User: I want to learn what improves an antibody Fv against one target. Here are the two starting sequences.
Target: MKFDKPVPLTEIAALINAELIGNTTAMATGLNEIHKVEHGDLVFVDHPKYYDTCIRSAASFIIINKQTDFPEEKALLITPDPFEAYQTLVRHFRPFMPSMKMISETSSAGEGMPRANE
Starting Fv, heavy chain (HC) and light chain (LC): VH: QVQLKESGPGLVAPSQSLSITCTVSGFSLTSYNVNWIRQPPGKGLEWLGMIYRDGDTDYNSALKSRLSITKDNSKSQVFLKMNSLQTDDTARYYCARQLGEDGDGSISQYWGQGTLVTVSA VL: DIQMTQTTSSLSASLGDRVTISCRASHDVRFYLNWYQQKPDGTLKLLIYYADVLDSGVPSRFSGSGSGTDYSLTISNLEQEDVATYFCQQTVGDEDTFGGGTKLEIK

Here is the predicted structure of the unmutated complex.
């Protein structure tokens, strides 16, 4: 998931009540699962067997349940429940657009008005 | 090329201890976790435990009191020990290397051929 | 402890078919879901990890999908070499658990 615009890590840390350490002035550009992360993304990890995977990934910022060593260009967002925190961020940044499917073979001309009041 | 090979006793009496050696090649035990899995004849797979590259361990909670996983990095060997064997411990025992050096420790990418251990009176 | 259920223990299909194997977890496993192939000779191979990422060298006719507690392995264009037992595995927590397996046969 990409954000519409970069979000300050301080805002993200406040939303999830996390302790922010490392590159604290950085801006996140999205969040993703560990196997899909890109530079600028947040990722979460809550089990030690995956800490190295997340820390050494392309993700710039790691939502984690324990402080650990990390590269100085990255940041940790430390919270007791990284998965709950990740879900909170997904719900917060995902626009409320219930099935506004713009997929039509023929047209988008009638696309909004009659269906929106149903 | 990555290889793992299990070597075990074949036949063991009940109440005795099992020792299996996993000999690895093509990678360093200081860089990868190793999993142990078993399969009773005609049944599914059961995860036994894992040894981390740093030597820490995780075990199946139902078996933890009877299991010990250790390794010797310089000999490229991982050791499984299980105490107090019963006939339902009869299975093919596998060791497996984790997915990639940066990958997840529990995901078993390369498997040994397995060694059959029969527990019989 | 997270229990993994593969309700279908055996599947029979024809060459070229598209088959889907289901896996259900007792708790949310959050993409920490892997698929393994066991050939009739007992040889085991990783197919898919993180629910939908193919391991190196795995044919693209294999695919994974799902989220939460419900996951699937799909084999498109079934080939004779795909005769095997398929196991799902969760790796989310302290203990890793496998599903009971689904045996795929060619009729």
């Amino acid at each position: 998931m990409k954000f519409d615009k970069p979000v300050p890590l301080t805002e993200i840390a406040a939303l999830i009540n996390a302790e922010l350490i490392g590159n604290t002035t950085a801006m996140a550009t999205g969040l993703n699962e560990i196997h899909k992360v890109e530079h600028g993304d947040l990722v979460f990890v809550d089990h030690p067997k995956y800490y190295d995977t997340c820390i050494r990934s392309a993700a710039s910022f790691i939502i984690i349940n324990k402080q650990t060593d990390f590269p100085e260009e990255k940041a940790l967002l430390i919270t007791p429940d990284p998965f709950e925190a990740y879900q909170t961020l997904v719900r917060h940044f995902r626009p409320f657009m219930p099935s506004m499917k713009m997929i039509s073979e023929t047209s988008s001309a009638g696309e909004g008005m009659p269906r929106a009041n149903e | 090329q990555v290889q793992l090979k299990e070597s075990g006793p074949g036949l063991v009496a009940p109440s005795q201890s099992l020792s299996i050696t996993c000999t690895v090649s093509g990678f360093s035990l200081t860089s990868y976790n190793v999993n142990w899995i078993r399969q009773p004849p005609g049944k599914g797979l059961e995860w036994l435990g894992m040894i981390y590259r740093d030597g820490d361990t995780d075990y199946n909670s139902a078996l933890k009191s009877r299991l010990s996983i250790t390794k010797d990095n310089s000999k490229s060997q991982v050791f499984l020990k299980m105490n107090s064997l019963q006939t339902d411990d009869t299975a093919r025992y596998y060791c497996a290397r984790q997915l990639g050096e940066d990958g997840d420790g529990s995901i078993s990418q390369y498997w040994g051929q397995g060694t059959l251990v029969t527990v019989s009176a | 402890d997270i229990q993994m259920t593969q309700t279908t223990s055996s599947l029979s299909a024809s060459l070229g078919d598209r088959v889907t194997i289901s896996c259900r977890a007792s708790h949310d496993v959050r993409f920490y879901l892997n698929w393994y192939q066991q050939k009739p000779d007992g040889t085991l191979k990783l197919l898919i990890y993180y629910a939908d990422v193919l391991d190196s060298g795995v044919p693209s006719r294999f695919s994974g999908s799902g989220s939460g507690t419900d996951y699937s392995l799909t084999i498109s264009n079934l080939e004779q070499e795909d005769v095997a037992t398929y196991f799902c595995q969760q790796t989310v927590g302290d203990e890793d658990t496998f599903g009971g397996g689904t045996k795929l046969e060619i009729k």
What is the target, and where does the antibody sit?

Model: The target is the UDP-3-O-[3-hydroxymyristoyl] glucosamine N-acyltransferase non-repeat region domain-containing protein from a Chitinophagaceae bacterium. Every structure and every outcome here is computed, not measured, so read each binding effect as a prediction. Numbering is sequential along each chain.

The modelled site joins target loops Glu33 to Lys36 and Asp46 to Tyr50, strand residues Phe44 and Val45, and helix residues Asp52, Thr53, Arg56 and Phe83. It mixes charges of both signs with aromatic and greasy patches. The HC lies over Lys49, Asp52, Thr53 and Arg56. The LC covers Glu33 to Lys36, Phe44, Asp46, Phe83 and the stretch from His47 to Tyr50. Each variant is compared with the reference, meaning the best design so far.

User: Take HC Tyr52 to Ser in CDR-H2 with LC Val53 to Asp in CDR-L2. Tyr52 rests on target Lys49, and Val53 on target His35. What happens?

Model: The pair Tyr52 to Ser and Val53 to Asp is predicted to be tolerated, with affinity about unchanged, so the reference stays as it was. Ser52 has no steady target contact, while Asp53 still lies against His35. HC Ser106 also loses its packing on Lys49, and LC Tyr50 its packing on Ile34. The contacts alone would suggest a loss, so they don't explain the even result.

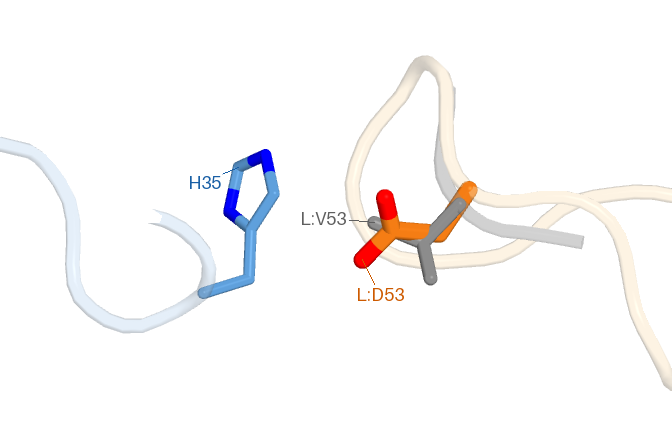
LC Val53 to Asp beside target His35, with the old side chain gray, the new one orange and the target blue. The close-ups each come from a single predicted structure, whose polar contacts are dashed; the text follows the consensus of the predictions, so the two can differ.

User: Now LC Asp28 to Glu in CDR-L1 and LC Asp52 to Glu in CDR-L2. Asp28 only grazes target Phe83, while Asp52 forms a salt bridge with target Lys36. Does lengthening both acids matter?

Model: With Asp28 to Glu and Asp52 to Glu, the design is a better predicted binder, and both edits enter the reference. Glu52 keeps the salt bridge to Lys36 and adds a hydrogen bond and packing at His35. Glu28 loses even the slight touch on Phe83. The longer acid at 52 probably reaches both neighbours, though the two edits are not tested apart.

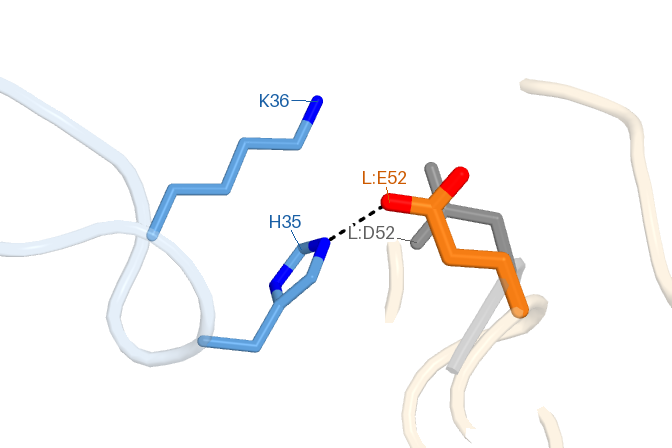
LC Asp52 to Glu near target His35 and Lys36.

User: What about HC Asp104 to Ile in CDR-H3 with LC Tyr32 to Gly in CDR-L1? In the reference, Asp104 hydrogen-bonds to target Thr53 through both backbone and side chain, and Tyr32 stacks against target Tyr50.

Model: Asp104 to Ile plus Tyr32 to Gly is predicted to be severely damaging, and the reference is unchanged. The model can't place either new residue reliably. A likely reason is that isoleucine's side chain cannot hydrogen-bond to Thr53 and glycine has no ring to offer Tyr50. Which loss costs more is unknown.

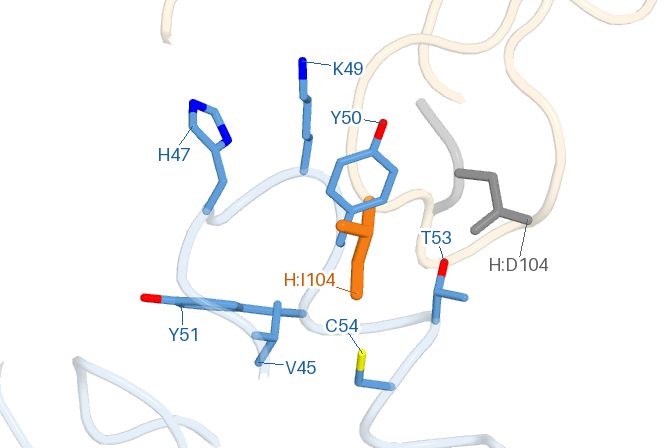
HC Asp104 to Ile, laid onto the earlier design's pose, around target Thr53, Tyr50 and Lys49.

User: Consider HC Arg53 to Thr in CDR-H2 and LC Thr91 to Gln in CDR-L3. Arg53 has a salt bridge with target Asp52. Thr91 hydrogen-bonds through its backbone to target Lys49 and Tyr50, and through its side chain to Tyr50.

Model: Predicted affinity drops sharply with Arg53 to Thr and Thr91 to Gln, so neither is kept. No trustworthy placement remains for either residue. Threonine is uncharged and cannot replace the salt bridge to Asp52. Glutamine is still polar, but it is larger, which may not suit the space Thr91 occupies. The contributions can't be separated.

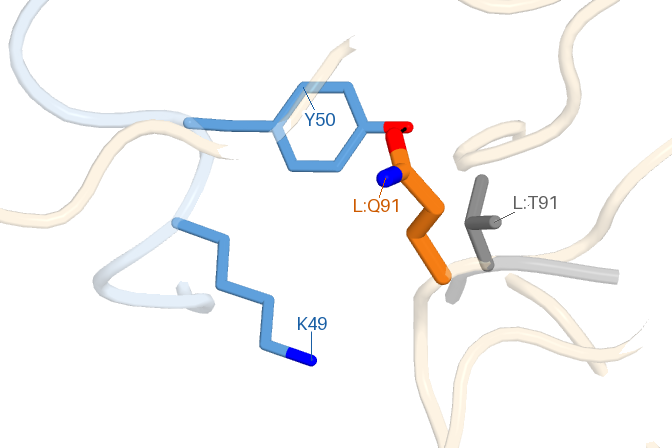
LC Thr91 to Gln near target Lys49 and Tyr50.

User: Next, HC Asp58 to Asn in CDR-H2 and HC Gly103 to Pro in CDR-H3. Asp58 sits at the edge, just reaching target His47, while Gly103 gives a backbone hydrogen bond to target Thr53.

Model: Asp58 to Asn with Gly103 to Pro makes a much poorer predicted binder, and the reference holds. Neither position is modelled with confidence afterwards. Proline is the likelier problem, because it stiffens a backbone that was bonding to Thr53, whereas Asp58 had little contact to lose. That remains an inference from a paired test.

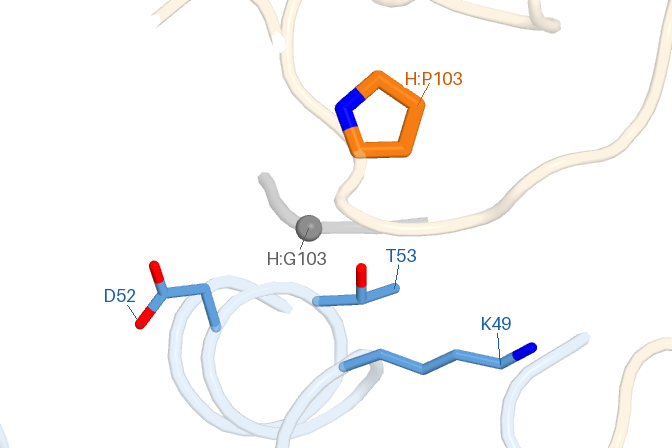
HC Gly103 to Pro near target Lys49, Asp52 and Thr53.

User: Suppose LC Tyr32 becomes Val and LC Thr91 becomes Asn. These are the Tyr50-stacking residue in CDR-L1 and the CDR-L3 residue hydrogen-bonded to Lys49 and Tyr50.

Model: The modelled interface deteriorates badly with Tyr32 to Val and Thr91 to Asn, and both are dropped. The contacts with target Lys49 and Tyr50 can no longer be assigned with any confidence. Valine is greasy but lacks the aromatic ring that faced Tyr50, which may be part of the cost. Asparagine's share is unclear.

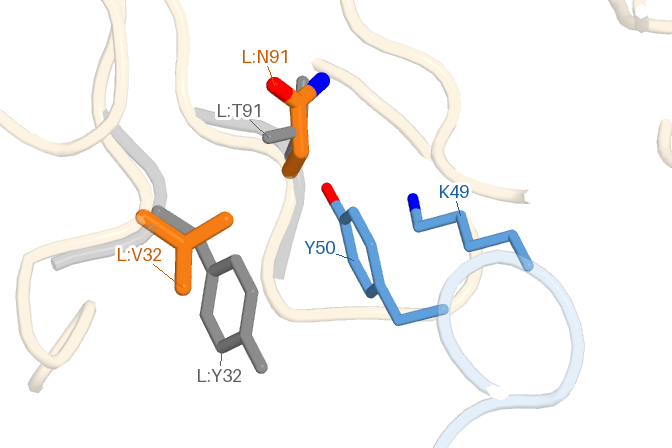
LC Thr91 to Asn and Tyr32 to Val, laid onto the earlier design's pose, near target Lys49 and Tyr50.

User: Does HC Gly103 to Pro fare differently alongside LC Val92 to Phe? Val92, in CDR-L3, lies at the margin near target His47 and Lys49.

Model: No: Gly103 to Pro with Val92 to Phe is again predicted to be strongly damaging, and the reference stands. Neither new side chain gets a dependable position. Proline now fails beside two different partners, which fits the idea that a rigid residue disturbs the backbone bond to target Thr53. Phenylalanine's much greater bulk could also contribute.

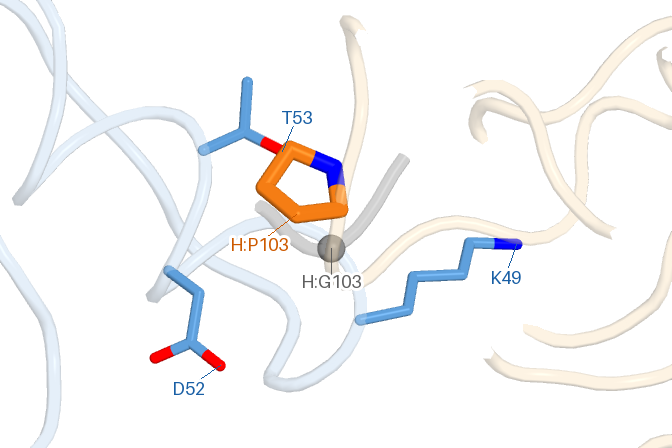
HC Gly103 to Pro, laid onto the earlier design's pose, near target Lys49, Asp52 and Thr53.

User: Then keep a ring at LC 32, with Tyr32 to Trp, and make LC Val92 polar, with Val92 to Gln. What is the result?

Model: Tyr32 to Trp and Val92 to Gln together give a poorer predicted binder, though not a collapse, and neither is carried forward. Trp32 still covers target Tyr50 and also reaches Ile34. Gln92 remains marginal, near His47, Lys49 and Tyr50. Elsewhere, HC Asp104 shifts onto Lys49 and comes close to target Asp52, a like charge that may carry a cost. Otherwise the contacts look sound and don't explain the loss.

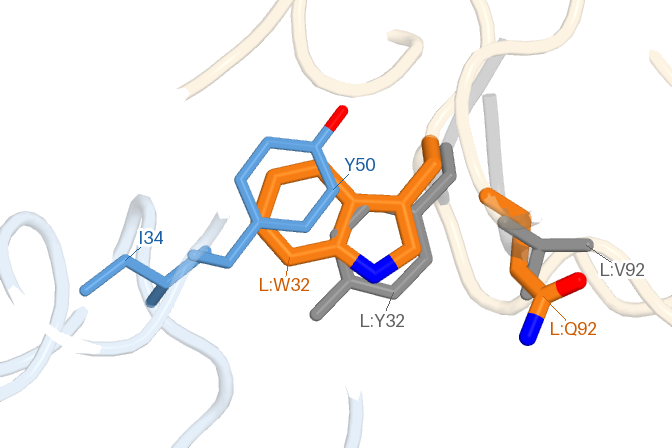
LC Tyr32 to Trp and Val92 to Gln near target Ile34 and Tyr50.

User: How about HC Gly103 to Tyr with LC Arg30 to Met? Arg30, in CDR-L1, lies against target Phe44 and Phe83 and pairs with target Asp46.

Model: Gly103 to Tyr and Arg30 to Met are predicted to be heavily damaging as a pair, leaving the reference as it was. The model loses a reliable view of both sites. Methionine can still offer greasy surface to the phenylalanines, but it has no charge for Asp46. Tyrosine puts a large side chain where glycine had none. Either could matter.

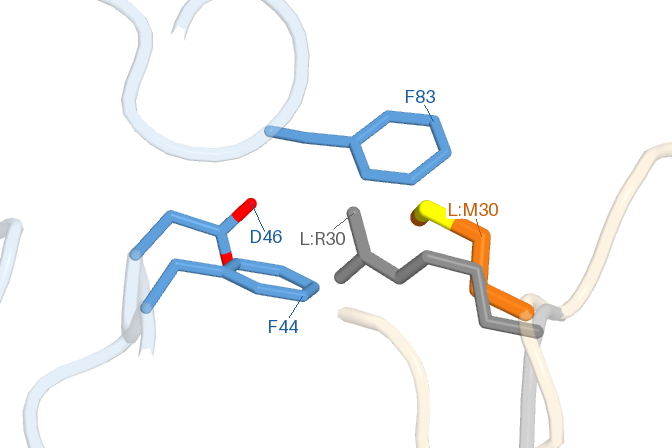
LC Arg30 to Met, laid onto the earlier design's pose, near target Phe44, Asp46 and Phe83.

User: Try HC Asp102 to Tyr in CDR-H3 and LC Val92 to Gly. In the reference, Asp102 makes backbone hydrogen bonds with target Thr53 and rests on target Arg56.

Model: Asp102 to Tyr with Val92 to Gly is predicted to be advantageous, and both edits join the reference. Tyr102 still rests on Arg56, although the backbone bonds with Thr53 are no longer seen. Gly92 keeps only the same marginal contact with His47 and Lys49. An aromatic ring can pack well against arginine, which may help, but the contact list alone doesn't account for the gain.

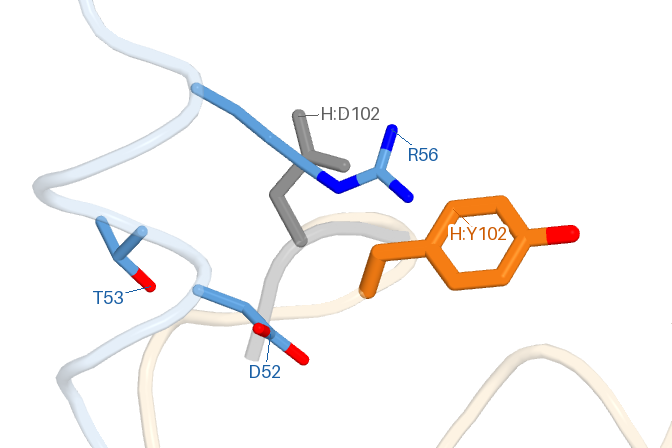
HC Asp102 to Tyr near target Asp52, Thr53 and Arg56.

User: What if LC Arg30 becomes Ile and its neighbour LC Phe31 becomes His? Phe31 packs against target Glu33.

Model: Arg30 to Ile and Phe31 to His bring a large fall in predicted affinity, so the reference keeps Arg30 and Phe31. Neither replacement is placed convincingly. Isoleucine, like methionine before it, cannot form the salt bridge to target Asp46. Histidine is smaller and more polar than phenylalanine, but its separate effect is untested.

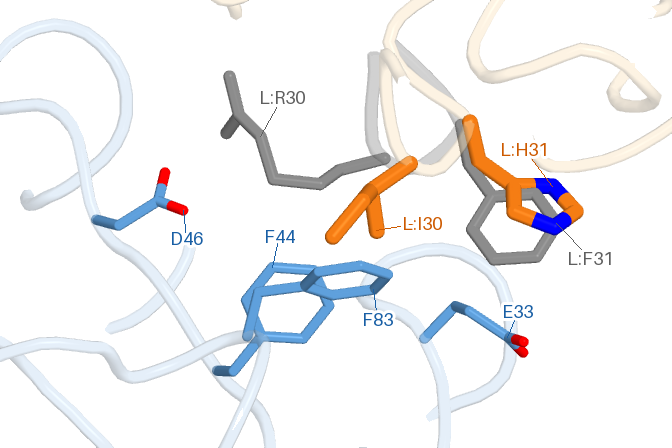
LC Arg30 to Ile and Phe31 to His, laid onto the earlier design's pose, near target Glu33, Phe44, Asp46 and Phe83.

User: Now HC Gly105 to Arg in CDR-H3 and LC Asp94 to Leu in CDR-L3. Gly105 shares a backbone-to-backbone hydrogen bond with target Lys49, and Asp94 hydrogen-bonds to target His47.

Model: Gly105 to Arg plus Asp94 to Leu yields a far poorer predicted binder, and neither is adopted. Both contacts drop out of confident view. Arginine brings bulk and positive charge close to Lys49, while leucine's side chain cannot hydrogen-bond to His47. Both are plausible costs, and the pair doesn't rank them.

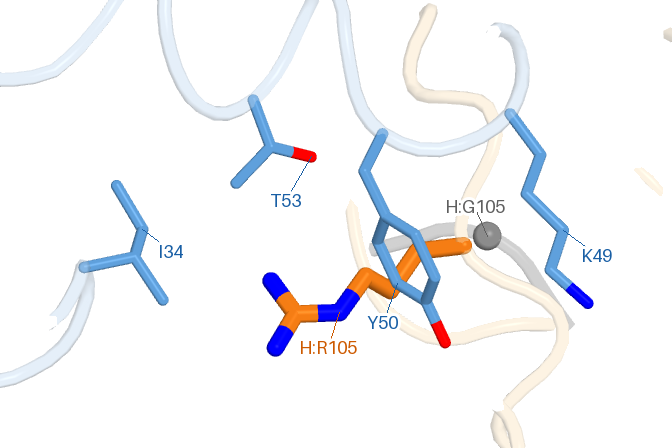
HC Gly105 to Arg, laid onto the earlier design's pose, near target Ile34, Lys49, Tyr50 and Thr53.

User: Consider LC Tyr32 to Asn together with LC Val53 to Phe, which touch the target Tyr50 and His35 areas.

Model: Tyr32 to Asn and Val53 to Phe are predicted to be very damaging together, and the reference is retained. The model settles on no clear position for either. Asparagine is polar and has no ring for target Tyr50, in line with the glycine and valine variants. Phenylalanine may be too large beside His35, but that is less certain.

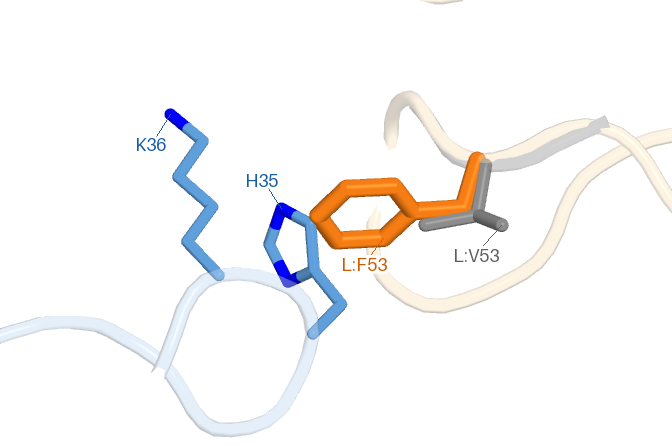
LC Val53 to Phe, laid onto the earlier design's pose, near target His35 and Lys36.

User: And HC Tyr52 to Trp with LC Gly93 to Thr? Tyr52 lies on target Lys49, and Gly93, in CDR-L3, hydrogen-bonds to Lys49 through its backbone.

Model: The modelled interface improves with Tyr52 to Trp and Gly93 to Thr, and both become part of the reference. Trp52 still covers Lys49, and Thr93 keeps the backbone bond. LC Tyr50 gains packing on target Tyr50, while HC Asp104 loses its backbone bond to Thr53. Tryptophan's broader surface over Lys49 may help, but the edits are not separated.

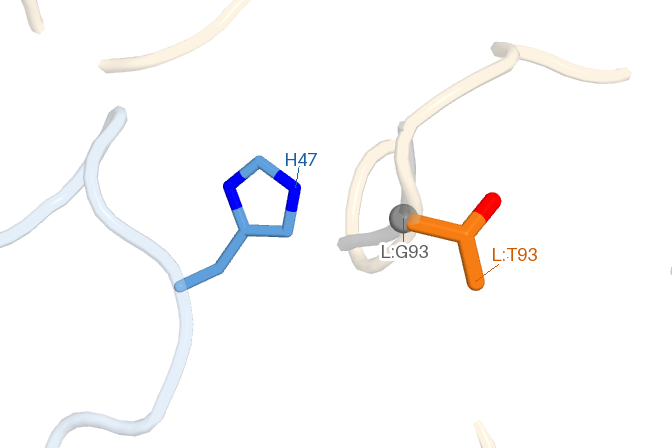
LC Gly93 to Thr near target His47, with the old binder laid onto the new pose.

User: Which design is best overall, and what does it contain?

Model: The best is this latest reference. It combines HC Tyr52 to Trp and Asp102 to Tyr with LC Asp28 to Glu, Asp52 to Glu, Val92 to Gly and Gly93 to Thr. It is a far better predicted binder than the start, though confidence in its modelled interface is only moderate.
Best design: VH: QVQLKESGPGLVAPSQSLSITCTVSGFSLTSYNVNWIRQPPGKGLEWLGMIWRDGDTDYNSALKSRLSITKDNSKSQVFLKMNSLQTDDTARYYCARQLGEYGDGSISQYWGQGTLVTVSA VL: DIQMTQTTSSLSASLGDRVTISCRASHEVRFYLNWYQQKPDGTLKLLIYYAEVLDSGVPSRFSGSGSGTDYSLTISNLEQEDVATYFCQQTGTDEDTFGGGTKLEIK

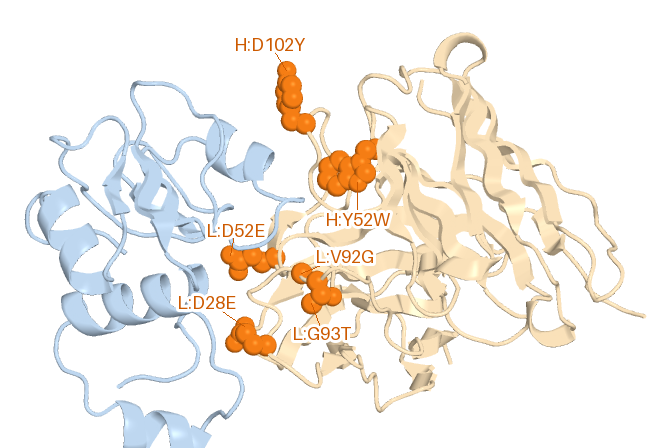
The whole final complex, with the target pale blue, the binder pale orange and the side chains that differ from the start shown as orange spheres.

User: So what does this target want from a binder?

Model: The predictions favor a tyrosine at LC 32 facing target Tyr50. Glycine, valine and asparagine all appear in badly failing variants, and tryptophan in a milder loss, always with a second edit. They also favor arginine at LC 30, where positive charge meets Asp46 and the side chain lies along Phe44 and Phe83; both uncharged replacements tried fall in failing pairs.

At LC 52, a long acid suits Lys36 and His35. LC Thr91 looks worth keeping, since glutamine and asparagine both accompany large losses. HC Arg53, opposite Asp52, and LC Asp94, beside His47, merit the same caution on thinner evidence.

On the HC, position 52 accepts serine without a predicted change, yet tryptophan over Lys49 belongs to an improved pair. Tyrosine at HC 102, against Arg56, does too. HC Gly103 is best left alone: proline fails twice and tyrosine once. HC Gly105 and Asp104 also look risky to change, each from a single paired test. At LC 92, a marginal spot, glycine sits in an improved pair, while phenylalanine and glutamine sit in losing ones.

In short, the predictions favor matching charge to charge, keeping aromatic rings near Tyr50, and avoiding bulk or stiffness where the binder's backbone does the bonding. Because every variant pairs two edits, testing them singly would be the way to learn which ones matter.